Scientist: The target is a bacterial heme-binding protein, with this sequence: MPLTNEVARRMIAASQQKARELGVTVSTAIVDAEGRLFTFERMEGSRWISVEVSQAKAYTGALLGRDGPELAQMAPASLAALSTMHHHALMPNGSVTTLREDGVLIAGIGCSGATDEQDGECAHAARDAYSA

The starting design is a 93-residue minibinder: MSLEKKIMRLLSELAAFNDELAEKFLLKLAEVYNEFMKSEDDDDGQKYIDDLYEILEEAKKVFGEDSEQYKIIKKFVKVAIKFIFVVVEERRQ

Co-folded model of the target and the binder:
Amino acid sequence: MPLTNEVARRMIAASQQKARELGVTVSTAIVDAEGRLFTFERMEGSRWISVEVSQAKAYTGALLGRDGPELAQMAPASLAALSTMHHHALMPNGSVTTLREDGVLIAGIGCSGATDEQDGECAHAARDAYSA
Amino acid sequence: MSLEKKIMRLLSELAAFNDELAEKFLLKLAEVYNEFMKSEDDDDGQKYIDDLYEILEEAKKVFGEDSEQYKIIKKFVKVAIKFIFVVVEERRQ
């Protein structure tokens, strides 16, 4: 099922609710399976770098079709080589999140503004809201 | 999906084996791609196509025709050759 603006807004809201529960602020980016930015929102007060980093995380997940734990299993030389082959910044952090429906990649999701673990919790909240 | 994105996805599938031989082939394929992208605008791409076929024949010997690694590398070579033709034609415009 394709990603819609209605669903994406719900996903963004979930990431921001998780951020509020954690006492942090984040930027959240959702990049579709074709690698295009679909939805982006910056919470007021999020760190200045969070805008670009959240998008790079989402892009990495969408491009490679792999989340943070899967990326961690790849050899560092392989990740480095992949990073040299593309014009967009890749951010293969542990918080990189993918959304799949029935095995099919729907989106990459990235949050930034807090610790990598907290960023991941926010991105997972967005992912989990897809089906809510 | 664009040809460039297909190339990246196929290499990520190869990387997922997380074994030394698959990594060696990934590095070889990435090198050919990067050298082609740096090539002169009047390059016809044939050198890189030849390199891709050589790597594919090597992969056949190392992994065997029935391996998942070989199948992924074969798909990569097909997509990469198509990509090279597209870029060469664009450079001639």

How does it sit on the target?

Colleague: All structures and binding outcomes here are computational estimates, not measurements. On binder helix 1, K5, R9 and S12 hydrogen-bond to the target backbone at E34 and A62 to L64, while M8 and L11 rest against target L82 and M85. In the following loop, N18 bonds to the backbone of target Q73. Helix 2 sets L26 against target S78, and A30 and Y33 against target M85, while N34 bonds to target T84.

Scientist: What does A30V do in the first trial?

Colleague: It comes out ahead in the prediction. Valine keeps alanine's contact with target M85 and also reaches A81, so its extra methyl groups probably fill space against that nonpolar helix surface. This variant becomes the parent sequence, the best so far, on which further mutations are made and judged.

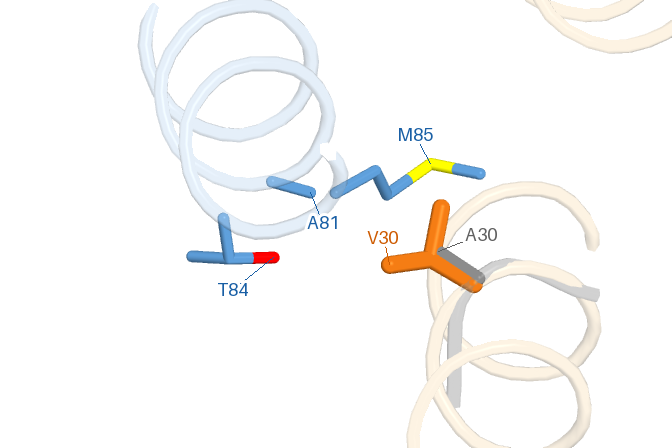
A30V is shown with the old side chain in gray, the new one in orange, and target A81, T84 and M85 in blue. Dashes in these pictures mark polar contacts in a single prediction; the description keeps to bonds found in a majority of the models.

Scientist: And A15G, on helix 1?

Colleague: That is predicted to be neutral. Alanine lies against target M74, whereas glycine only grazes M74, A75 and S78. The methyl group seems to contribute little, and the parent sequence stays as it is.

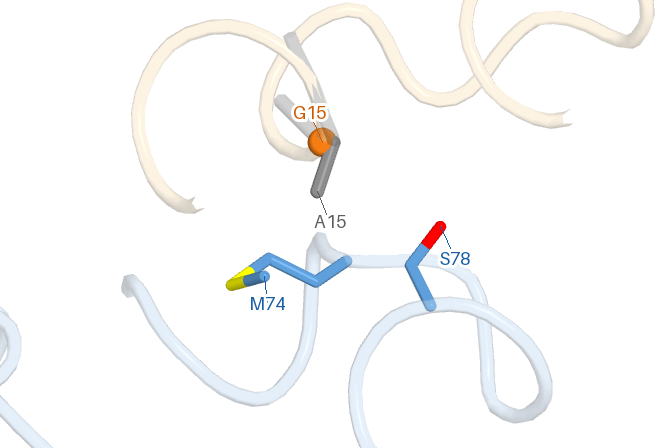
Binder A15G is shown beside target M74 and S78.

Scientist: What about I7M, on the same helix?

Colleague: It comes out about level in the prediction and is not kept. Isoleucine just brushes target M85, and methionine finds no lasting partner, which suggests a peripheral position. Binder N18 gains contact with target A75, to no evident benefit.

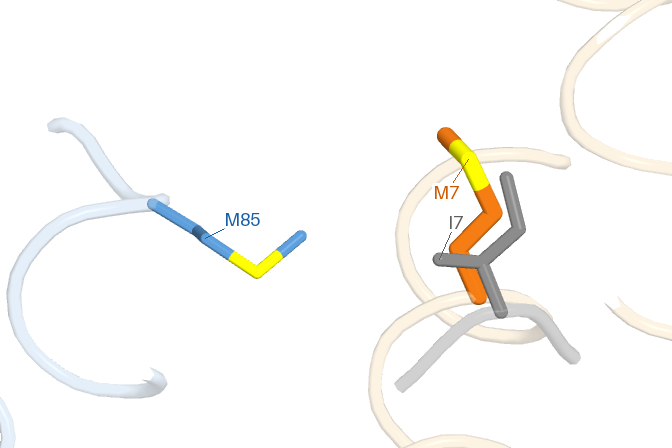
Binder I7M appears with target M85.

Scientist: How does K5V fare?

Colleague: It is predicted to bind much more tightly and joins the parent sequence. This helix 1 lysine forms a salt bridge with target E34, whereas valine simply rests against it. The backbones of binder M1 and S2 now hydrogen-bond to E34, and binder R9 bonds to the backbone of target A33, although some packing on target L64, M74 and L82 goes. The shorter side chain may let the start of the helix settle against the target loop.

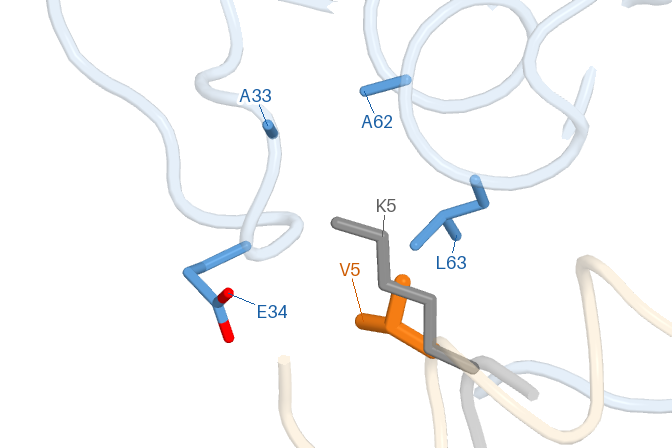
Binder K5V is drawn among target A33, E34, A62 and L63.

Scientist: Suppose A16T, E23I and N34S come together?

Colleague: The prediction hardly moves, so none is carried forward. Position 16 stays at the fringe of target R66 and M74. On helix 2, I23 trades glutamate's hydrogen bond to target S78 for nonpolar contact with A75, and the shorter S34 loses the bond to target T84. Binder A15 regains target M74. Gains and losses may cancel, or each may be minor.

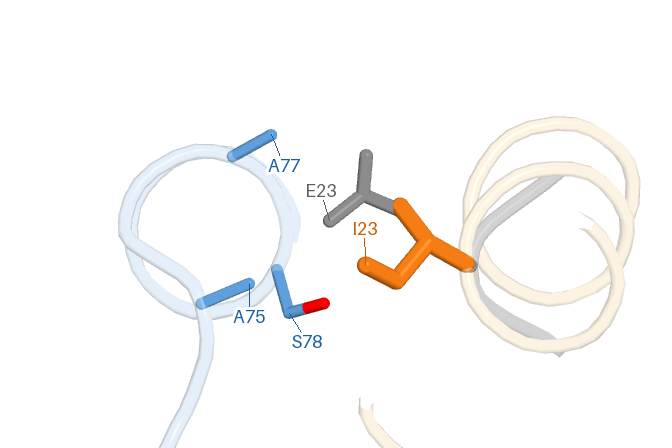
Binder E23I is shown near target A75, A77 and S78.

Scientist: What happens with S2K, M8L and L27K?

Colleague: That set comes out behind in the prediction and is dropped. L8 keeps methionine's contact with target M85 and adds L63, while position 27 remains marginal, near target A77. However, K2 lacks serine's backbone hydrogen bond to target E34, binder V5 slips off that residue too, and binder E23 loses target S78. Loosening near the N-terminus could be the cost, but no single mutation can be blamed.

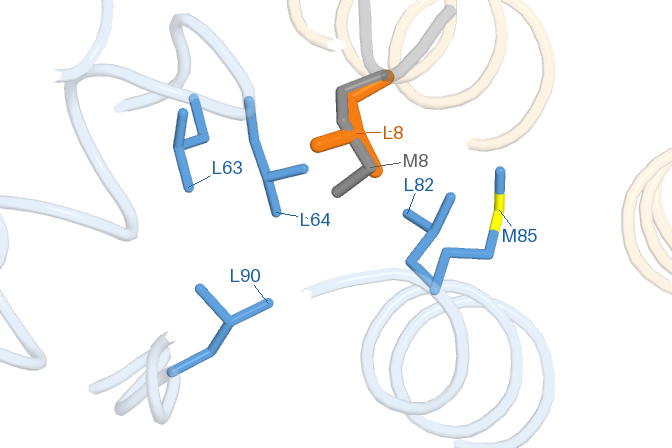
Binder M8L appears among target L63, L64, L82, M85 and L90.

Scientist: What does A15G do in the present parent sequence?

Colleague: Again it is predicted to be neutral and is not adopted. Here alanine only skims target M74, S78 and L82, so there is little to lose, and glycine still skims M74. Binder E23's bond to target S78 disappears without apparent cost.

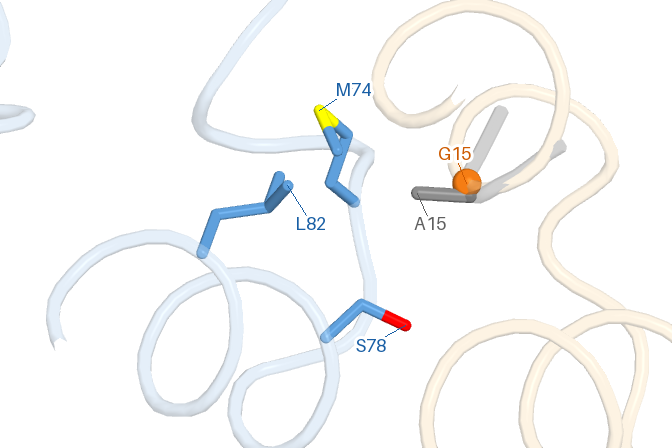
Binder A15G is drawn with target M74, S78 and L82.

Scientist: And L26F, Y33F and N34M, all on helix 2?

Colleague: By the model, that variant is far less likely to bind, and it is discarded. In the parent sequence, these positions meet target S78, M85 and T84, respectively. The variant cannot be placed reliably, so its contacts are unknown. A ring at 26 might crowd the target helix, and the other mutations remove hydrogen-bonding groups, but their effects cannot be separated.

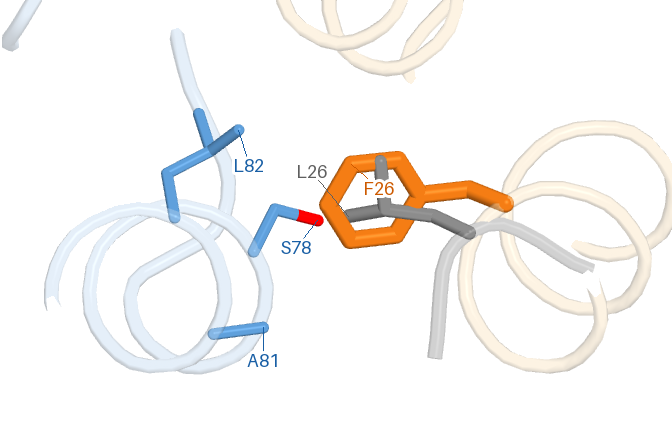
Binder L26F is shown with target S78, A81 and L82.

Scientist: What about M8V alone?

Colleague: It is predicted to bind more weakly, so methionine stays. From helix 1, M8 reaches target M85, while valine contacts target L63 instead. A short, branched side chain probably cannot span this hydrophobic patch as flexible methionine does.

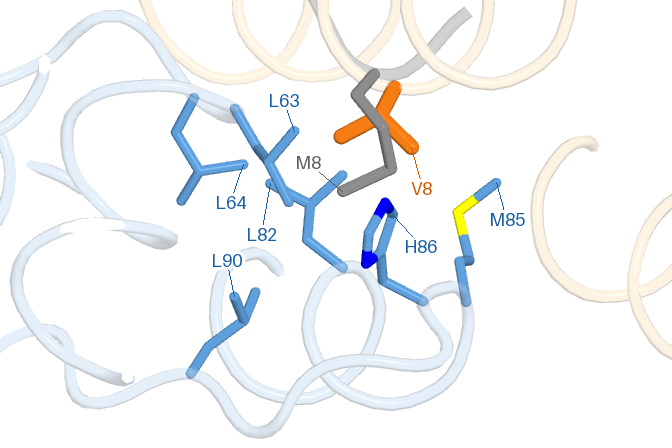
Binder M8V is drawn amid target L63, L64, L82, M85, H86 and L90.

Scientist: How does the loop respond to N18D?

Colleague: The mutation is computed to be neutral and is left out. Asparagine hydrogen-bonds to the backbone of target Q73 and A75. Aspartate, lacking the amide donor, holds no steady contact, and binder E23 also loses target S78. These bonds appear dispensable, perhaps because water can replace them.

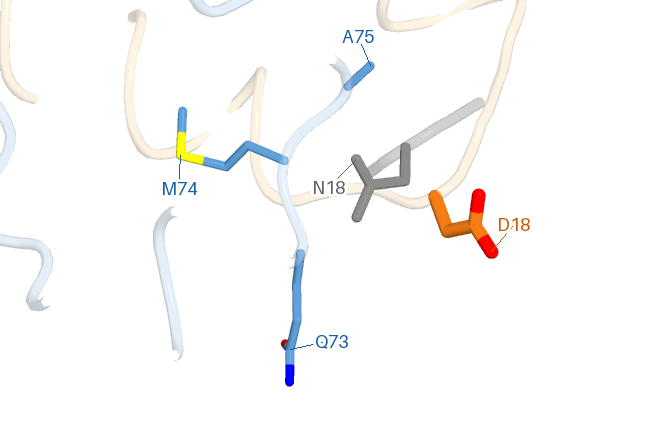
Binder N18D appears beside target Q73, M74 and A75.

Scientist: And R9D, back on helix 1?

Colleague: It is predicted to be strongly deleterious, and arginine is retained. R9 hydrogen-bonds to the backbone of target A33, A62 and L63. Aspartate is much shorter, cannot donate to carbonyl oxygens, and scarcely reaches L63. Losing that anchor probably accounts for much of the effect. Bonds from binder N18 and E23 also go, though M8 gains target L82.

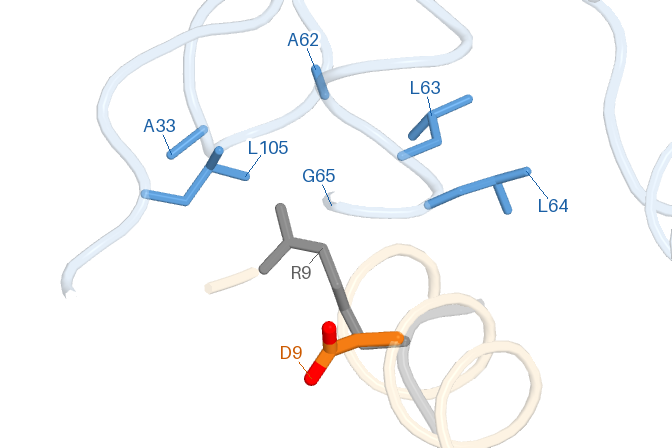
Binder R9D is shown with target A33, A62, L63, L64, G65 and L105.

Scientist: What comes of combining E4L, S12T and A15G?

Colleague: The combination is computed to be favorable, and all three enter the parent sequence. L4 lightly touches target M85 and H86, where glutamate has no stable partner. T12 exchanges serine's hydrogen bonds to target L64 and R66 for packing against L64, R66 and M74, and G15 remains marginal. Elsewhere, binder M8 gains target H86, E23 gains target A75, and Y33 bonds to the backbone of target M85, while V5, R9 and N18 shed some contacts. Since A15G alone looks neutral, added nonpolar surface at 4 or 12 is the likelier cause, though neither is isolated.

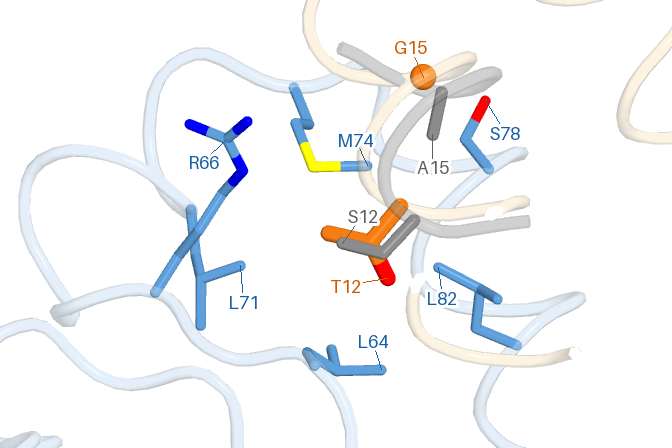
Binder S12T and A15G are drawn with target L64, R66, L71, M74, S78 and L82.

Scientist: Then what does T12I do?

Colleague: It falls far behind in the prediction, so threonine remains. Isoleucine keeps target L64, R66 and M74 and adds L82. Binder M8 also gains L82, while E23 loses target A75. Those contacts don't explain so large a drop. The site may need a small side chain or a hydroxyl, and serine and threonine each offer both.

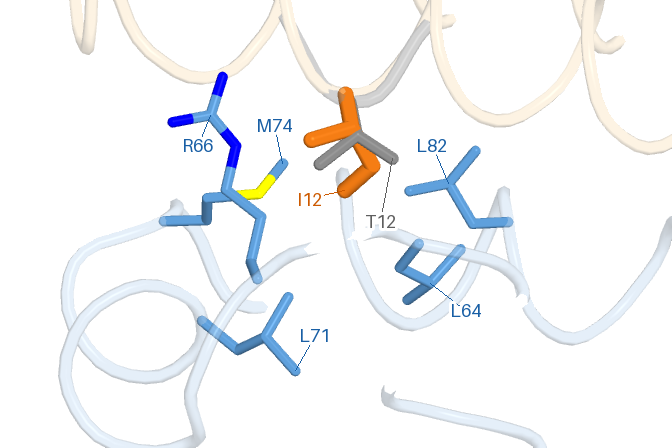
Binder T12I appears among target L64, R66, L71, M74 and L82.

Scientist: How about L26K?

Colleague: The model makes binding much less likely, and the mutation is rejected. Leucine on helix 2 sits against target S78, while the lysine variant has no dependable bound arrangement. With target M74, A81 and L82 nearby, it would plausibly bury a charge in nonpolar surroundings.

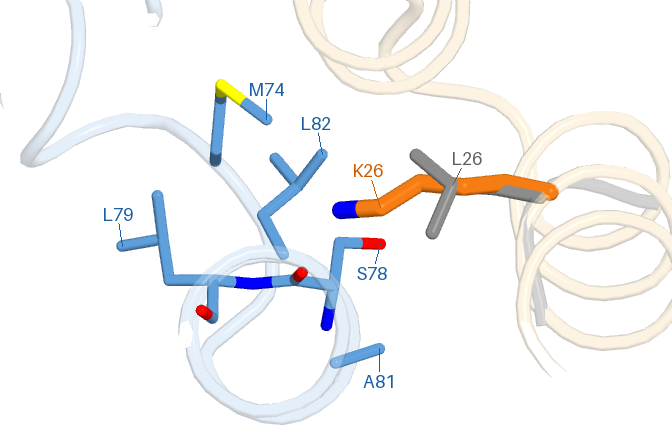
The L26K variant is laid onto the parent sequence's pose, with target M74, S78, L79, A81 and L82.

Scientist: And a trial with V5S, E13L and Y33T?

Colleague: It is computed to be highly unfavorable and is set aside. In the parent sequence, V5 lies lightly against the target loop around E34, E13 grazes target R66, and Y33 both covers target M85 and bonds to its backbone. No trustworthy complex emerges for the variant. Losing the tyrosine is a plausible cause, but the other mutations may contribute.

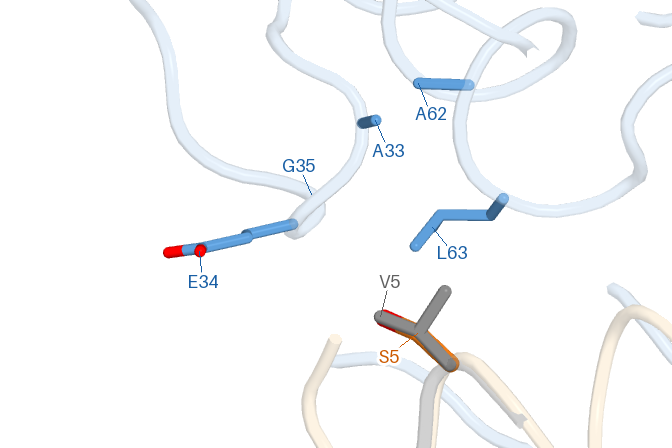
Binder V5S is overlaid on the parent sequence's pose, beside target A33, E34, G35, A62 and L63.

Scientist: What does R9H give?

Colleague: It is predicted to bind about as well, leaving the parent sequence unchanged. Histidine keeps the bond to the backbone of target A62, loses A33, and lays its ring against L63, L64 and G65. Binder M8 and E23 lose target H86 and A75, respectively. Unlike aspartate, histidine can donate a hydrogen bond, which with its packing may explain why it is tolerated.

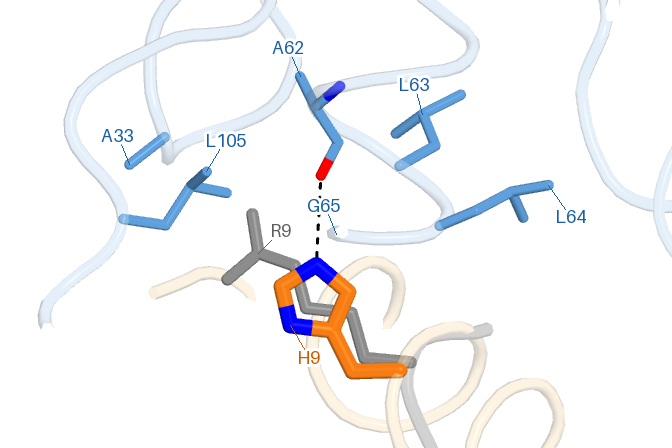
Binder R9H is drawn near target A33, A62, L63, L64, G65 and L105.

Scientist: What about N18T, E23Q and Y33I?

Colleague: Together they are predicted to bind far more weakly and are not kept. T18 gains packing on target M74, and Q23 touches target A75 as glutamate does. I33 still meets target M85 but cannot bond to its backbone. Other changes at 18 and 23 look tolerated, which points toward the tyrosine, although it is never mutated alone.

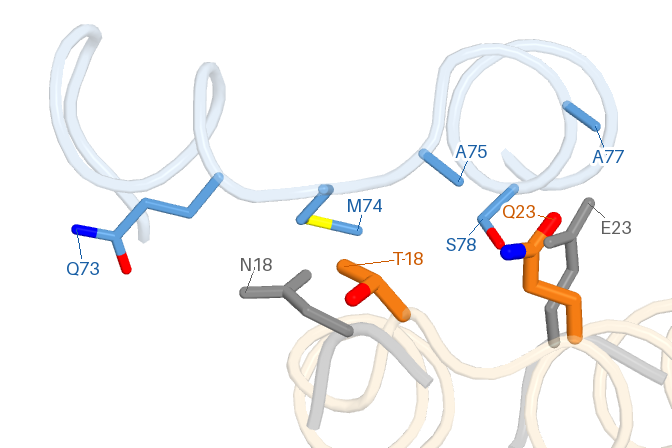
Binder E23Q and N18T are shown with target Q73, M74, A75, A77 and S78.

Scientist: Which design ranks best overall?

Colleague: The one carrying E4L, K5V, S12T, A15G and A30V, which comes out far ahead of the start in the prediction and has a confidently modelled interface. Its sequence is: MSLLVKIMRLLTELGAFNDELAEKFLLKLVEVYNEFMKSEDDDDGQKYIDDLYEILEEAKKVFGEDSEQYKIIKKFVKVAIKFIFVVVEERRQ

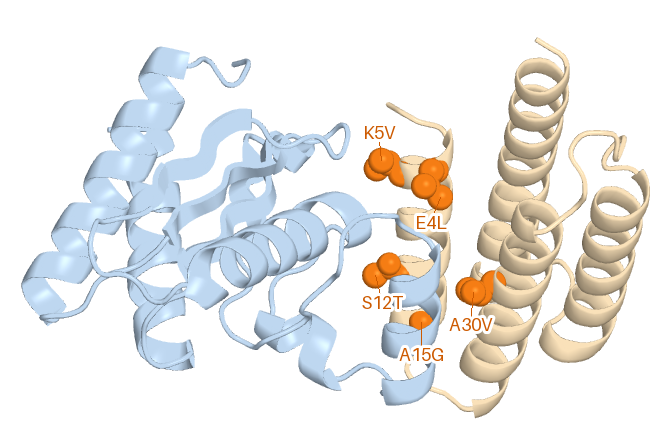
The whole final complex has the target in pale blue, the binder in pale orange, and side chains that differ from the start as orange spheres.

Scientist: So what does this target want from a binder?

Colleague: The predictions favor nonpolar cover over target A81, L82 and M85, supplied by binder M8, L11, V30 and Y33, with the tyrosine also bonding to the target backbone. They favor leucine at 26 against target S78, and valine over lysine at 5, near target E34. Position 9 suits a hydrogen-bond donor, arginine or histidine, facing the backbone of target A62. Position 12 suits a small hydroxyl-bearing residue beside target L64 and R66. Binder positions 7, 15 and 18 look more forgiving.

The model argues against aspartate at 9, isoleucine at 12, lysine at 26 and valine at 8. Replacing Y33 also looks risky, though that evidence comes only from combined mutations.